Target, the cyclophilin TM1367-like domain-containing protein: MNTIIIENEKIGQIRAKLLNNKNPNTVNTIIGNLPRELNLIAWGESLYEKMGLGIPAENTQIDCEVGDIGYWVRGDAMVIFFGKTPRSKNDYPVAASPVNVFAKTGGDCSIFKQFMTFSGTLKAGD

Starting minibinder: MSEEKIKKSKKRFFELQKKMVEIADTIDDPEEILKEFEKLKEEYKKKYPGDPGNPLFKDIWELMKDLVYQ

All structures and outcomes described here were computed, not measured experimentally.

## Mutant 1: L56G

In the prediction, the L56G variant looked like a worse binder than the starting design, which remained the running best. L56, on the binder's helix 3, had rested against the target's M116 and T117. Glycine only grazed the target's I41, so lost nonpolar packing was a likely cause.

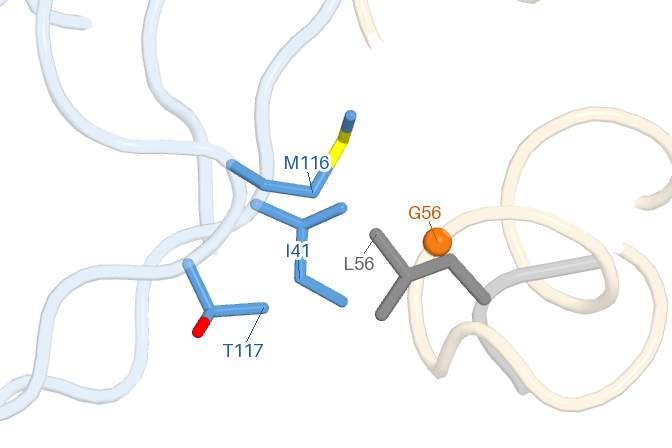
L56G near the target's I41, M116 and T117, with the old side chain gray, the new residue orange and target residues blue. Here and below, any dashes link polar atoms that lie close in one sampled model; the text follows the consensus of the predictions, so the two can differ.

## Mutant 2: I60L

The interface after I60L was predicted to be more stable, and the substitution was kept. Isoleucine, on helix 3, had leaned on the target's Y48, whereas leucine only brushed Y48 and W43. These contacts did not explain the gain, though leucine's greater preference for helices may have contributed.

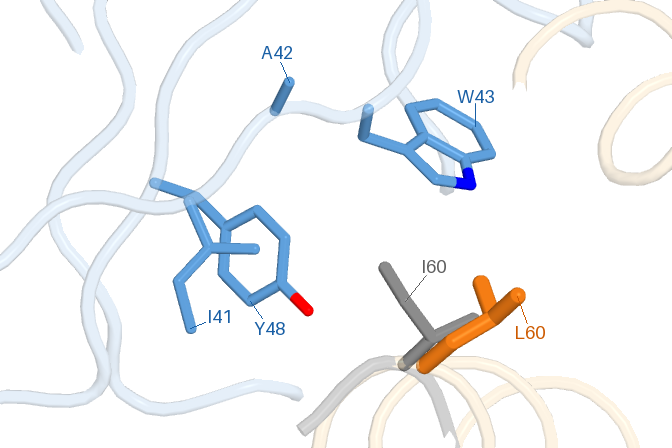
I60L beside the target's W43 and Y48.

## Mutant 3: Q17Y/L56Y

Upon Q17Y/L56Y, the complex was predicted to form far less readily, and both substitutions were dropped. Q17, on the binder's helix 1, had hydrogen-bonded to the target backbone at A42 and G44. Tyrosine stayed against the target's W43 and P86 but lost those bonds, while the binder's Y56 exchanged the target's I41 for M116. Losing the amide's hydrogen bonds probably mattered, although neither change was tested alone.

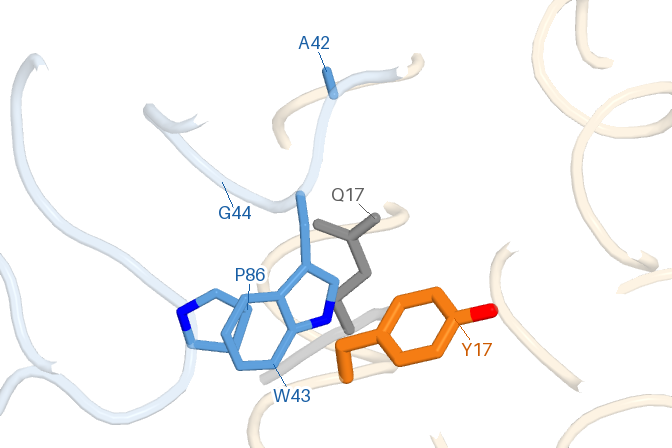
Q17Y among the target's A42, W43, G44 and P86.

## Mutant 4: K10M/V21F

As modelled, K10M/V21F looked like a worse binder than the running best and was set aside. On helix 1, methionine gave up lysine's hydrogen bond to the target's F115 backbone but reached Q114. Phenylalanine kept valine's contacts with the target's P86 and R87 and added W43 and A96. Broader contact thus did not guarantee improvement, and the cause stayed unclear.

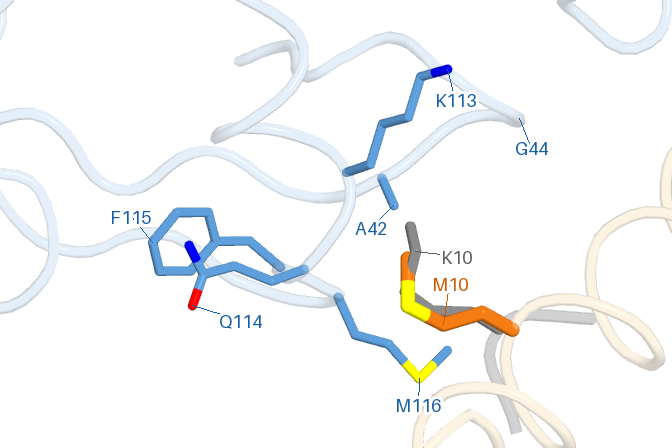
K10M beside the target's Q114, F115 and M116.

## Mutant 5: S9V/P52M/Q70E

The computed interface after S9V/P52M/Q70E was less stable, so the running best stood. The binder's V9 settled against the target's M116, but its M52 found no lasting partner and its E70 drew back from the target's R74. The binder's Q17 also lost its hydrogen bond to the target's A42, one possible contributor among several.

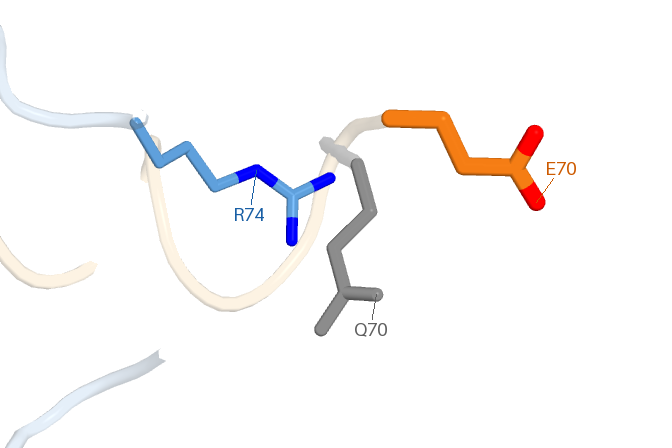
Q70E near the target's R74.

## Mutant 6: V21W/L63Y

Upon V21W/L63Y, the complex was expected to form much less readily, and the pair was discarded. Valine had touched the target's P86 and R87, and leucine the target's aromatic W43, Y48 and W72. The mutant could not be placed reliably on the target, so crowding by the larger rings was only a guess.

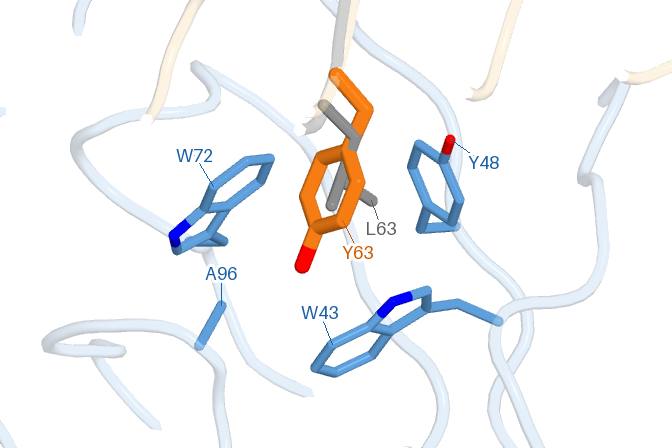
L63Y with the target's W43, Y48, W72 and A96.

## Mutant 7: D59S

The D59S variant was predicted to bind neither better nor worse than the running best and was not adopted. Serine, on helix 3, lost aspartate's contact with the target's I41. The hydrogen bond to the target's Y48 came from the binder's backbone and survived, which may explain the tolerance.

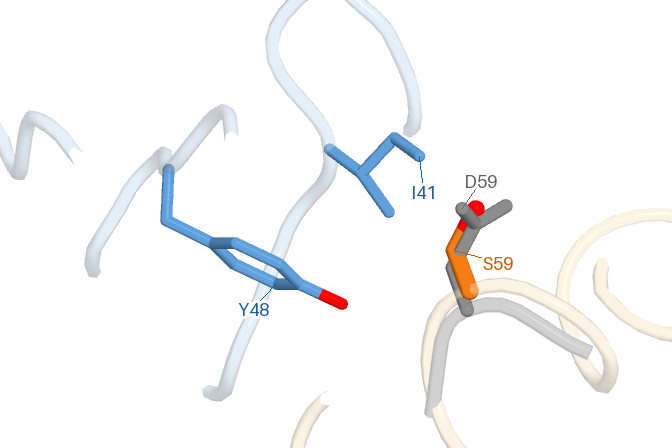
D59S next to the target's I41 and Y48.

## Mutant 8: K10V/F14L

After K10V/F14L, the modelled interface was far less stable, and neither substitution was retained. Valine still touched the target's M116 but lost F115. The binder's F14 had spread across the target's G44, K84, T85 and P86, of which leucine reached only P86. Shrinking both side chains likely left helix 1 poorly seated.

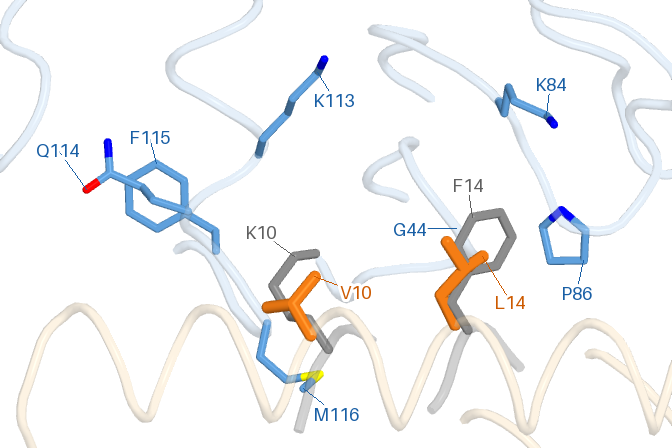
K10V/F14L facing the target's G44, K84, P86, F115 and M116.

## Mutant 9: E3A/L67I

Upon E3A/L67I, the complex was predicted to form more readily, making this the running best. Binder position 3 had no persistent target contact before or after, and isoleucine at 67 met the target's A96 just as leucine had. The contacts revealed neither the reason nor which substitution helped.

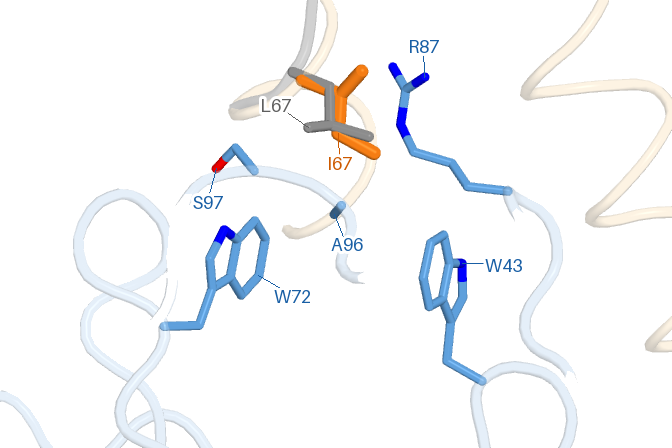
L67I near the target's W43, W72 and A96.

## Mutant 10: L63F

In the model, L63F looked like about as good a binder as the running best, which stayed unchanged. Phenylalanine preserved leucine's contacts with the target's W43, Y48 and W72 and extended to A96. This aromatic patch apparently accepted either hydrophobic side chain.

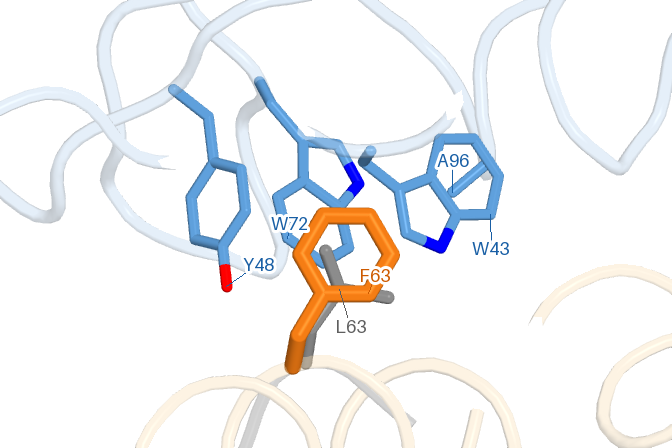
L63F among the target's W43, Y48, W72 and A96.

## Mutant 11: E4K

The predicted interface after E4K was about as stable as before, and the substitution was left out. Neither residue at this helix 1 position engaged the target consistently, which probably explains why reversing the charge mattered so little.

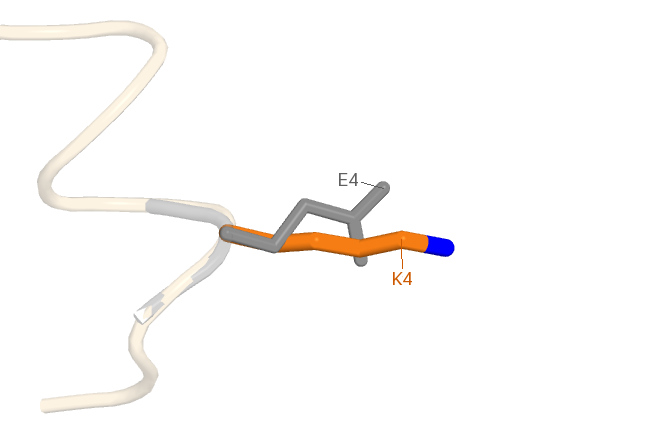
E4K, with no target residue close enough to be drawn.

## Mutant 12: I6W

Upon I6W, the modelled complex formed less readily, so isoleucine stayed. It had only skimmed the target's Q114 and M116. Tryptophan pressed against M116, but the binder's K10, a helical turn away, lost its hydrogen bond to the target's F115 backbone. The bulky ring may have disturbed its neighbour's fit.

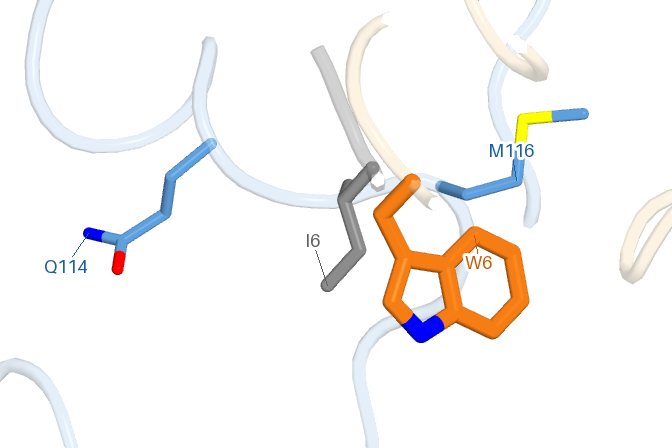
I6W beside the target's Q114 and M116.

## Mutant 13: D66V

The D66V variant was predicted to be a better binder and became the running best. Aspartate, on helix 3, had touched the target's W72 and hydrogen-bonded through its own backbone to the target's R74. Valine lay against both without that bond. A nonpolar side chain plausibly suited the tryptophan ring and arginine's hydrocarbon stem, and cost less to remove from water.

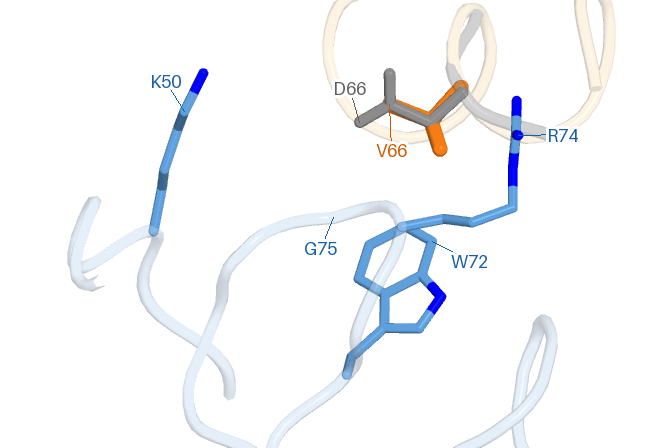
D66V with the target's K50, W72, R74 and G75.

## Mutant 14: K18I

After K18I, the interface was computed to be roughly as stable as before, and lysine was retained. Both side chains reached from helix 1 to the target's P86, suggesting that this contact did not need a charge.

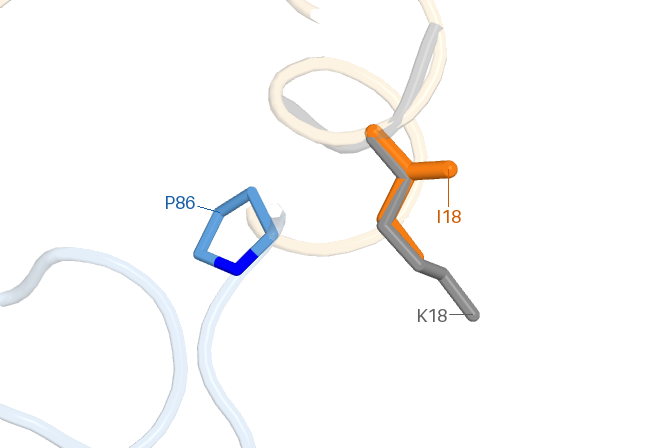
K18I next to the target's P86.

## Mutant 15: K18F/I67Y

Upon K18F/I67Y, the complex was expected to form about as readily, and the pair was not carried forward. Phenylalanine maintained contact with the target's P86, while tyrosine kept the target's A96 and traded W43 for R87. The binder's D25 lost its salt bridge to that arginine, and its K10 no longer hydrogen-bonded to the target's F115. Gains and losses may have cancelled.

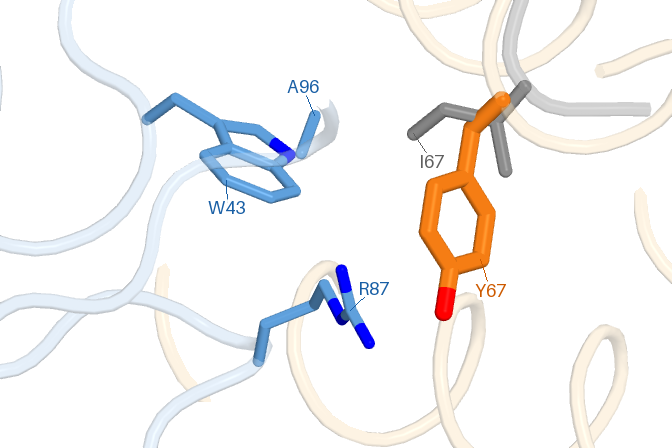
I67Y near the target's W43, R87 and A96.

## Mutant 16: K10L/G53A/L63F

By prediction, K10L/G53A/L63F looked like a better binder than the running best and replaced it. Leucine gave up lysine's hydrogen bond but lay along the target's Q114, F115 and M116. Alanine, in a binder loop, met M116 where glycine had hardly reached, and phenylalanine again added the target's A96. Since L63F alone had been neutral earlier, nonpolar packing around M116 was the likelier source of the gain, though no single substitution could be credited.

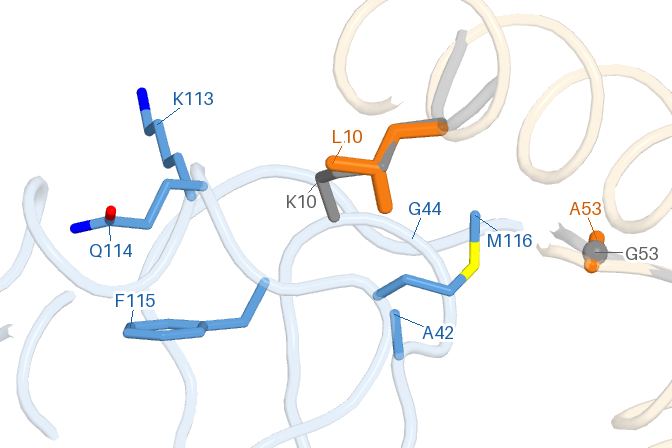
K10L/G53A around the target's Q114, F115 and M116.

## Mutant 17: L10F/D25N/L56K

The interface after L10F/D25N/L56K was predicted to be much less stable, and the mutant was rejected. Phenylalanine shifted from the target's Q114 and F115 toward G44 and E45, and neutral asparagine lost the salt bridge to the target's R87. Lysine held the target's T117 but not I41 or M116, and the binder's A53 also parted from M116. Any of these changes could have contributed.

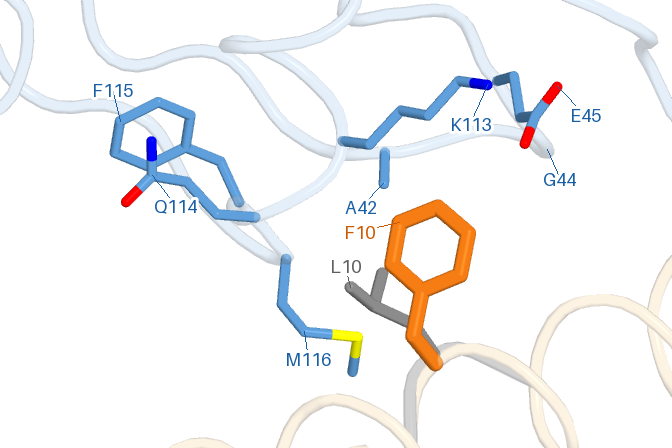
L10F among the target's G44, E45, Q114, F115 and M116.

## The final design

Mutant 16 was the overall best, carrying E3A/K10L/G53A/I60L/L63F/D66V/L67I. It was predicted to bind far better than the starting design, with a confidently modelled interface.

Final sequence: MSAEKIKKSLKRFFELQKKMVEIADTIDDPEEILKEFEKLKEEYKKKYPGDPANPLFKDLWEFMKVIVYQ

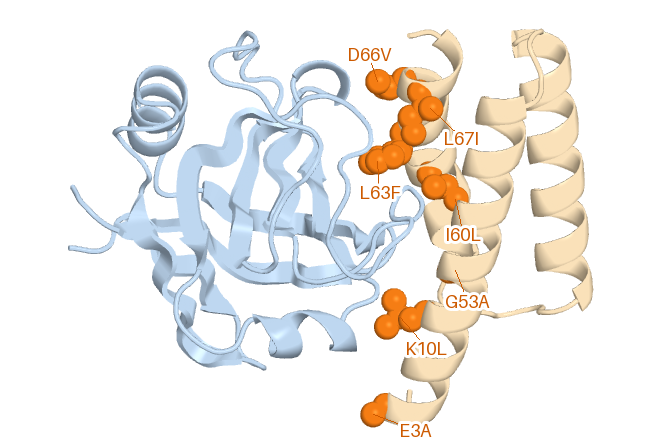
The whole final complex, with the target pale blue, the binder pale orange and side chains that differ from the start as orange spheres.

## What this target wants from a binder

On the binder's helix 1, the predictions favored a broad ring at 14 over the target's G44 and K84 to P86, and glutamine at 17 bonding to the target's A42 and G44 backbone. The best design also kept a compact valine at 21 and an aspartate at 25 paired with the target's R87. All these preferences were inferred from combined substitutions.

Elsewhere, the predictions favored mostly moderate-sized nonpolar side chains. The binder's L10, A53 and L56 surrounded the target's M116. On helix 3, leucine outperformed isoleucine at 60, leucine or phenylalanine at 63 suited the target's W43, Y48 and W72, valine at 66 suited its W72 and R74, and isoleucine at 67 met its A96. Binder positions 4, 18 and 59 tolerated the changes tried.

The predictions argued against removing the side chain at binder position 56 or placing tryptophan at 6. They also disfavored combinations that shrank 10 and 14 together or put aromatic rings at 10, 17 or 21, even when the ring touched more of the target.